The starting design is a 94-residue minibinder that sits against a competence protein from Viridibacillus, pairing a short strand with a target strand and laying its first and fourth helices against a target helix. All structures and outcomes here are computed predictions, and none has been measured experimentally.

Target sequence: MDEKLTKLSNFTLSFSTFALMPVFEGNHIYTRVVEKEREFLVDARPSRVIHKSCSDYGTSFKLATNKSKEYLGARHKLPIVVAYDYGTPCIFMPTLSPSSHYNVWFAMHAIEFFEDAGPSKSLVSFKNGQDVEVDVSVITMRTQLAMAYFLQQRFEIKRPSLF

Starting binder sequence: SSSSRYYLRDLRFLAKLFAVADRRYDAEFPGSDDALARLAFQKRVIERIFDGEIHDPNISDELLAAMADPERSERLRREFYEIWADLLAELLAQ

Backbone model:
């Protein structure tokens, strides 16, 4: 990605957001945002972007994480619901611990497939045909996606009947 | 032949199987928060679903067809055991 990408100082992820990826430039960490029809940089690390986005939708990263723990148990790399709308949760999954500077957040529903791209590397293909490479194995990607789908299913199956 | 791809459809099927098993665990052991027991129970229930011993209305006709096809069933079973083992390992590492 060349240095001509627009840098935004204020950004809230949306249902069009596919991924939040770290970009290291000197002593700074920016977020490369991959969306359905565009890419750009945000002047904040991915952890700050996800925390702010949760807050902008009326929750918090802590509350979202605690809700995921309720359904999935205590785990290091929990997927979370950032927003709930359109009858489905908007779920983002991490590739590493959310505290890691190398963590990537993916929108679960944006992924079409993924495949092995070498030792501890995966190629992730989005539904719009774009590809990105991440420094985690396909085993890690599969586990994280499975947990994100488990989280989605718990919302759908656990909903109590009012009648 | 070509490199292996992991499509979201198979993960959706497996996630449904885990959720069906999870619902049955909640019904049999209400209020339990024993994650190891839950994961072990899920394995036993899903194995019985693959073997045709349990029928559940939450399993779609498409998933039933996939489990009835020898080649697709073999792939789903393999992926099931791999995911189950990964989930167990992560749980034990906490």
């Amino acid at each position: 990605m060349d240095e001509k990408l627009t840098k935004l100082s204020n950004f809230t992820l949306s249902f069009s957001t596919f991924a939040l990826m770290p970009v290291f430039e000197g002593n700074h960490i920016y977020t490369r945002v991959v969306e359905k029809e565009r890419e750009f940089l945000v002047d904040a690390r991915p952890s700050r972007v996800i925390h702010k986005s949760c807050s902008d939708y009326g929750t918090s990263f802590k509350l979202a994480t605690n809700k995921s723990k309720e359904y999935l148990g205590a785990r290091h790399k929990l997927p979370i619901v950032v927003a709930y709308d359109y009858g489905t949760p908007c779920i983002f999954m991490p590739t590493l611990s959310p505290s890691s500077h190398y963590n990537v957040w993916f929108a679960m529903h944006a992924i079409e497939f993924f495949e092995d791209a070498g030792p501890s590397k995966s190629l992730v293909s989005f539904k719009n045909g774009q590809d990105v490479e991440v420094d985690v194995s396909v085993i890690t990607m599969r586990t994280q996606l499975a947990m994100a789908y488990f989280l989605q299913q718990r919302f759908e199956i656990k909903r109590p009947s009012l009648f | 032949s070509s490199s292996s791809r992991y499509y979201l459809r198979d993960l959706r099927f497996l996630a449904k199987l885990f959720a069906v098993a999870d619902r049955r665990y909640d019904a049999e052991f209400p209020g339990s928060d024993d994650a190891l027991a839950r994961l072990a129970f899920q394995k036993r229930v899903i194995e019985r679903i693959f073997d045709g011993e349990i029928h559940d209305p939450n399993i779609s006709d498409e998933l039933l067809a996939a489990m009835a096809d020898p080649e697709r069933s073999e792939r789903l079973r393999r992926e099931f055991y791999e995911i189950w083992a990964d989930l167990l390992a992560e749980l034990l590492a906490q």

In the binder's strand, Y6 makes a backbone hydrogen bond with target F114. Along the first helix, L8, L11, A15 and F18 cover a hydrophobic patch that includes target L145, Y149 and F150, while K16 and D22 reach the target's polar Q153 and R154. The fourth helix sets E82 and D86 against target R142. Each mutant is compared with the parent sequence, meaning the best design so far.

The first mutant carries E82A, in the fourth helix, where the glutamate lies against target R142 and forms a salt bridge with it. The edit is predicted to be harmless, but brings no gain and is not kept. Alanine only grazes R142, and binder E79 takes up a salt bridge with that arginine, which probably compensates.

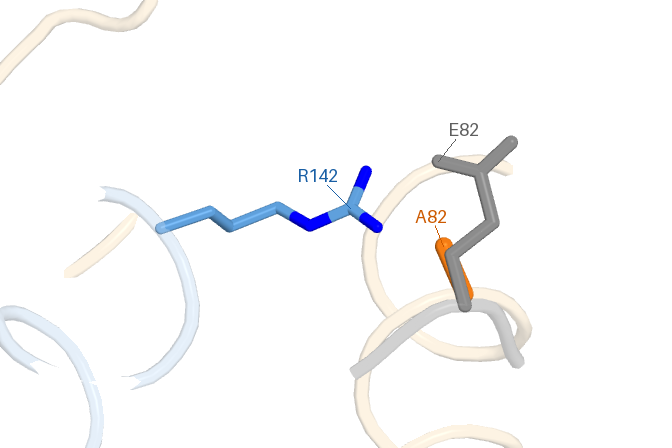
E82A beside target R142, with the old side chain gray, the new one orange and target residues blue. Here and below, any dashes link polar atoms that lie close in one sampled model; the description keeps to bonds found in a majority of the models.

A15Q replaces a first-helix alanine that rests on target Y149 and F150. The ranking hardly moves, and the parent sequence stays. Glutamine keeps both aromatic contacts and also reaches target Q153, so there seems to be room for a longer side chain, though little reward.

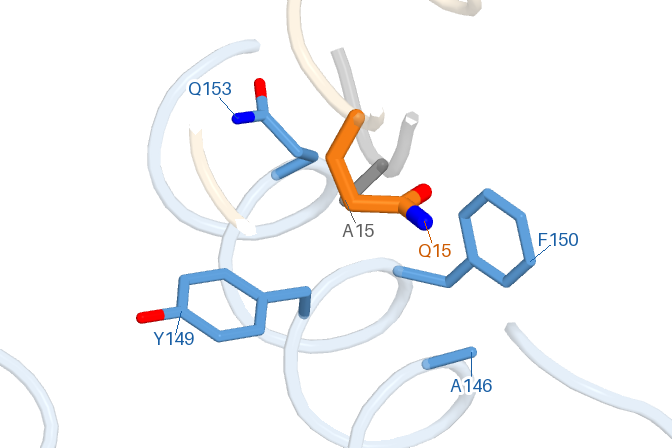
A15Q with target A146, Y149, F150 and Q153.

L87M changes a fourth-helix leucine that leans on target F150. This mutant ranks better and becomes the parent sequence. M87 makes a backbone hydrogen bond to target R75, and binder A19 and D22 settle against F150, although the bridge from binder D86 to target R142 is lost. The flexible, unbranched methionine may let both helices seat more comfortably.

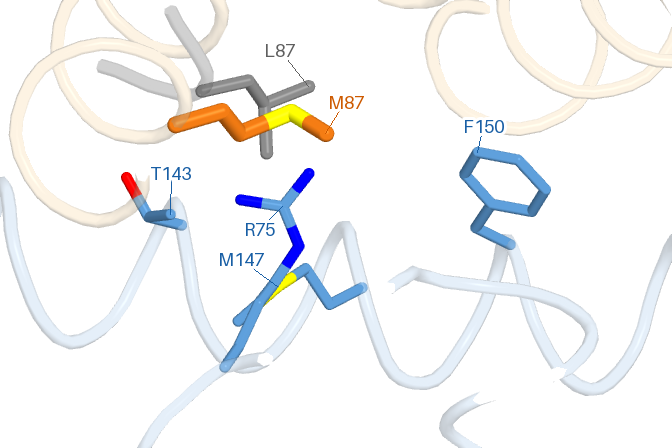
L87M with target R75, T143, M147 and F150.

Y6W enlarges the strand tyrosine that, in the starting design, pairs with target F114 and touches target V138 and R142. The result is a large predicted gain, and the edit is carried forward. Yet W6 holds no steady contact with the target in this model. Elsewhere, binder E90 gains a salt bridge with target R75, and binder D22 presses against target R154. The benefit may be indirect, since the tryptophan's own contacts do not explain it.

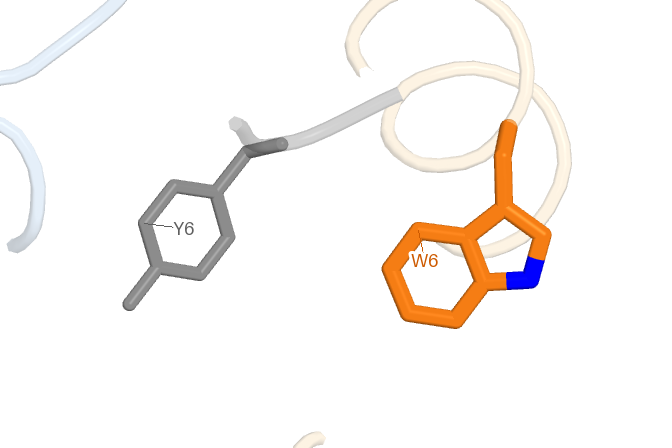
Y6W, with the old binder laid onto the new pose and no target residue near enough to draw.

L91N puts a polar amide in place of a fourth-helix leucine that only brushes target A74 and R75. It is far inferior by the score and is dropped. Asparagine still skims A74, but the hydrogen bonds from binder M87 to R75 and from binder E90 to the backbone of target K77 disappear. Leucine favors a helix much more than asparagine does, so it may steady the segment facing this target loop.

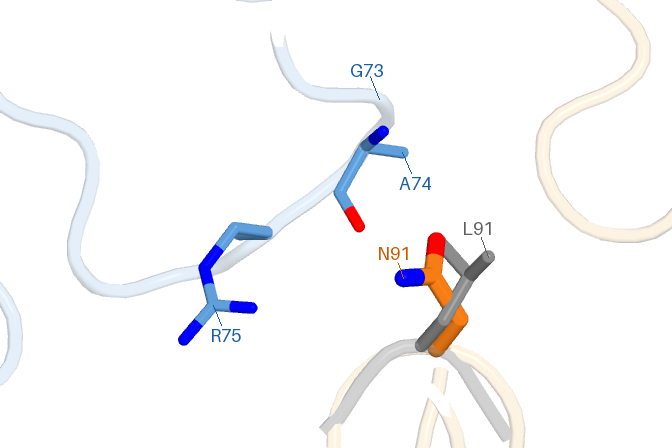
L91N near target G73, A74 and R75.

K16E reverses the charge of a first-helix lysine that lies along target Q153 and hydrogen-bonds to it. The predicted loss is large, so lysine stays. Glutamate finds no lasting partner on the target. Beyond losing the hydrogen bond, it may be repelled by nearby target E156.

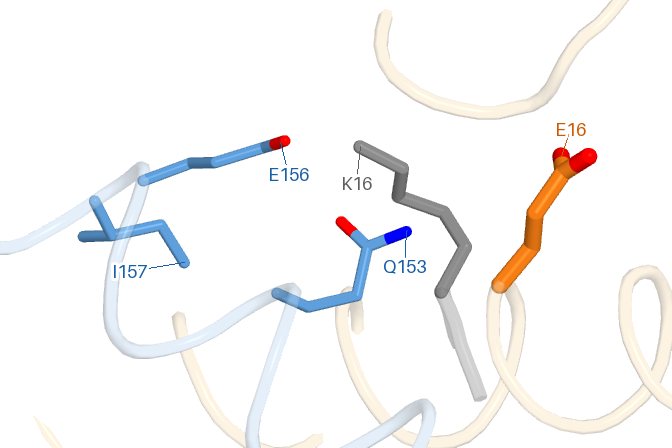
K16E with target Q153, E156 and I157.

M87E alters the methionine that now touches target R75 and M147 and bonds to R75 through the backbone. This mutant ranks far worse and is set aside. Glutamate does form a salt bridge with R75, but the M147 contact goes, and binder A19 leaves target F150. A charge pair apparently cannot replace the nonpolar packing that leucine or methionine offers here.

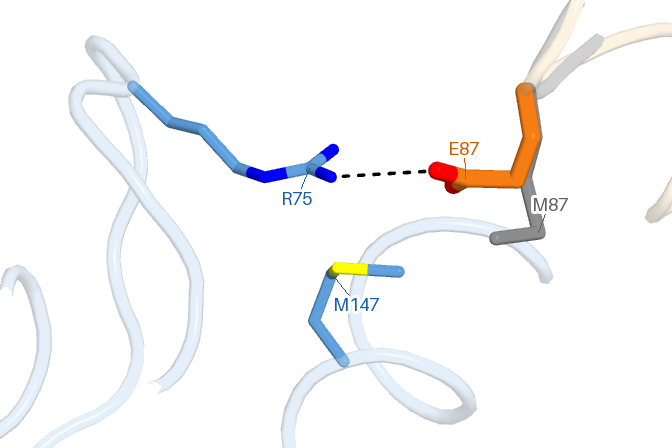
M87E with target R75 and M147, the old binder laid onto the new pose.

L8M edits the start of the first helix, where leucine touches E112 and F114 of the target strand. It is predicted to be very harmful and is not adopted. Methionine adds contacts with target I111, L145 and Y149 and a backbone hydrogen bond with E112, while binder L11 loses Y149 and binder A19 loses target Q153. The longer chain may win its own contacts at the expense of the rest of the helix.

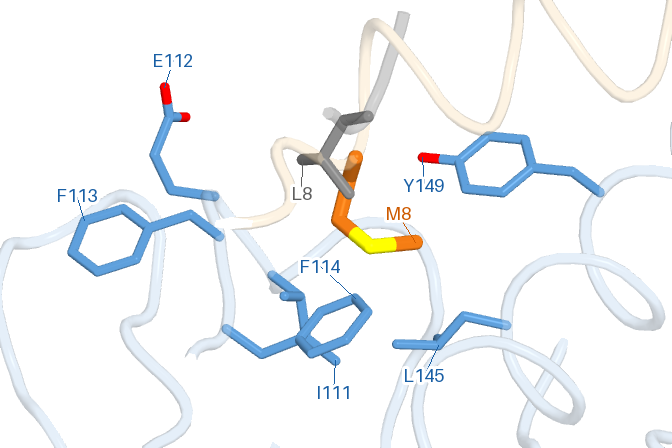
L8M among target I111, E112, F113, F114, L145 and Y149.

D22E lengthens a first-helix aspartate that meets target F150 and forms a salt bridge with target R154. The parent sequence is far superior by the score and is retained. Glutamate makes only glancing contact with target Y71 and R154, and the bridge is gone. Because the charge is unchanged, the likely problem is geometry: an extra methylene displaces the carboxylate.

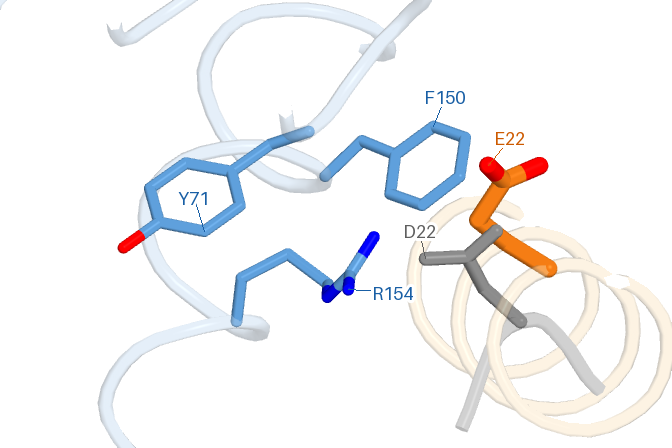
D22E with target Y71, F150 and R154.

A15S adds a hydroxyl to the alanine lying against target Y149 and F150. A large predicted loss follows, and alanine remains. Serine hydrogen-bonds to the backbone of target A146 and keeps Y149, but gives up F150. Since the tolerated glutamine is also polar but touches both rings, the lost packing, or serine's weaker preference for helices, is a likelier cause than polarity alone.

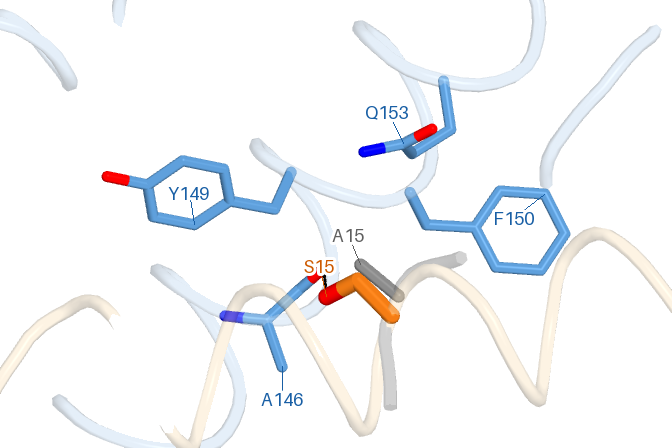
A15S with target A146, Y149, F150 and Q153.

R38L removes a positive charge from the second helix, where arginine lightly touches target E70 and Y71. The mutant ranks much worse and goes no further. Leucine has no stable contact with the target, and the binder shifts its pose. The arginine may help orient the binder electrostatically, but its sparse contacts leave the size of the effect unexplained.

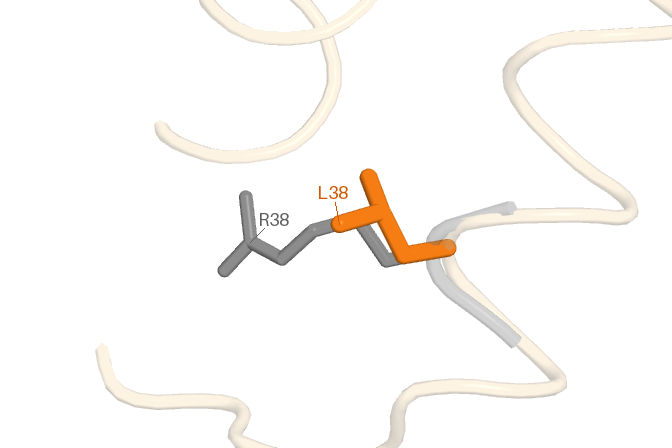
R38L, with the old binder laid onto the new pose and no target residue close enough to show.

F18Y adds a hydroxyl to the first-helix ring that rests against target F150. It is predicted to be strongly harmful, so phenylalanine is kept. Tyrosine still meets F150, as binder M87 now does, but binder A19 and D22 both lose hold of it. Perhaps accommodating the hydroxyl disturbs the packing around that target ring.

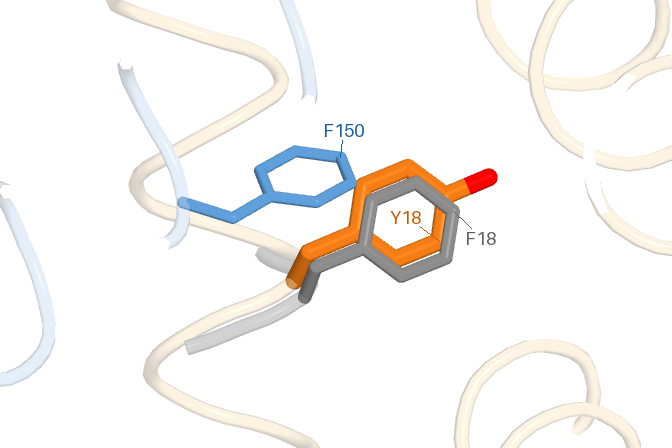
F18Y beside target F150.

I83M swaps out a fourth-helix isoleucine that sits on target R142 and A146. By the score this mutant is far inferior, and the parent sequence stands. Methionine keeps A146 but trades R142 for target F150, which binder A19 loses. The compact, branched isoleucine may fill this spot without intruding on the first helix's contacts.

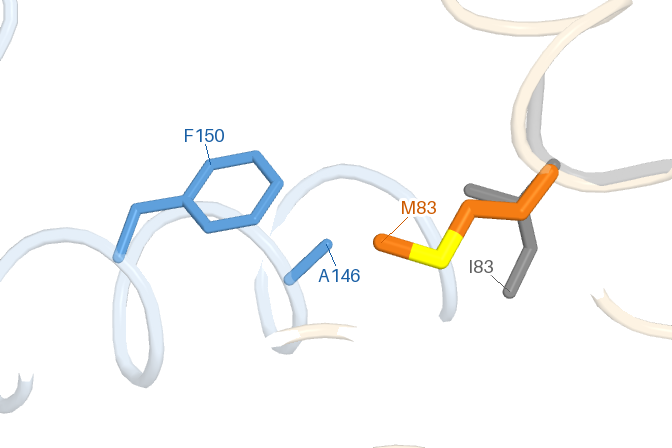
I83M with target A146 and F150, the old binder laid onto the new pose.

L8A trims the leucine touching target E112 and F114 to a methyl group. The edit is predicted to be helpful and joins the parent sequence. The pose shifts, and alanine meets target I111, E112 and Y149, with a backbone hydrogen bond to E112. Binder R5 and Y7 gain packing against target E115 and F113, respectively, and binder D86 regains its bridge to target R142. L8M makes the same backbone bond, so that bond alone cannot be the reason. More plausibly, a small side chain lets it form without crowding.

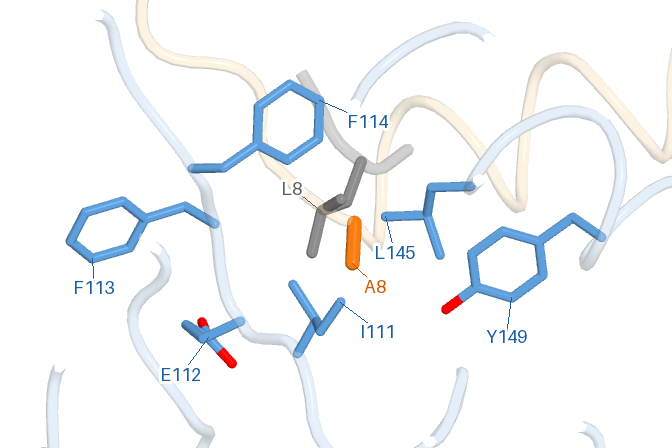
L8A among target I111, E112, F113, F114, L145 and Y149.

R12L replaces a first-helix arginine that lies against target Y149. It ranks worse and is not carried forward. Leucine preserves the Y149 contact, but binder K16, one turn along, loses its hydrogen bond and packing with target Q153. The cost may therefore come through this neighbor.

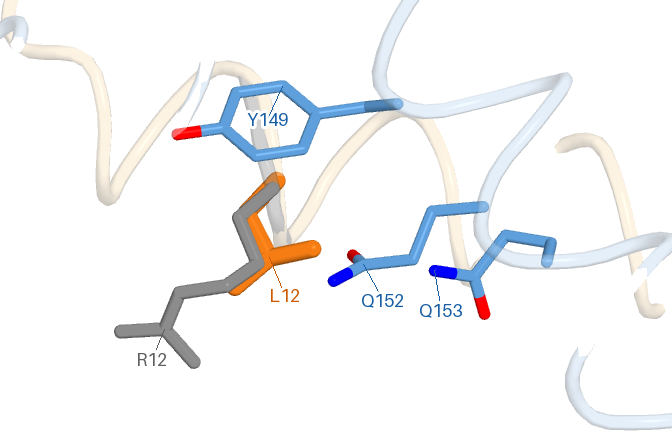
R12L with target Y149, Q152 and Q153.

The best design overall combines Y6W, L8A and L87M. It ranks far better than the start, and its interface is predicted with confidence.

Final binder sequence: SSSSRWYARDLRFLAKLFAVADRRYDAEFPGSDDALARLAFQKRVIERIFDGEIHDPNISDELLAAMADPERSERLRREFYEIWADMLAELLAQ

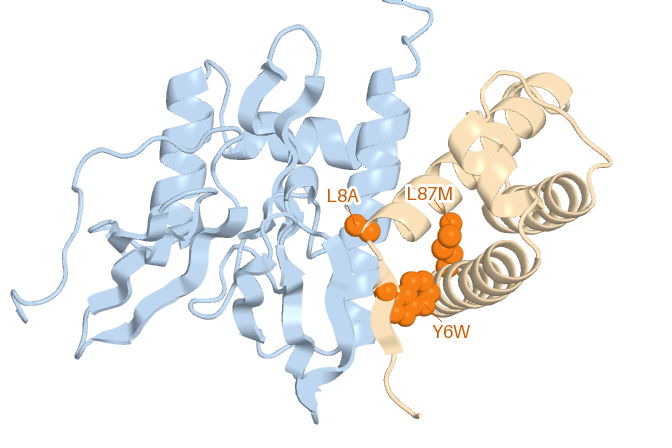
The whole final complex, with the target pale blue, the binder pale orange and the side chains changed by Y6W, L8A and L87M as orange spheres.

The predictions favor a binder that pairs its backbone with target E112 and F114 and covers the hydrophobic patch around target Y149 and F150. At binder position 6 they prefer tryptophan, which in the final model touches target F114 and R142, and at position 8 a small alanine. The patch is served by binder L11, A15, F18 and a flexible, nonpolar M87, with branched I83 alongside. Around it, the favored design matches charges: binder K16 with target E156, a short D22 with target R154, E90 with target R75, and E82 and D86 with target R142, though E82 appears dispensable in the starting design. Binder R12, R38 and L91 are best retained, even though the last two make little contact. The predictions argue against acids at binder positions 16 and 87, methionine at 8 and 83, hydroxyls at 15 and 18, and a longer acid at 22.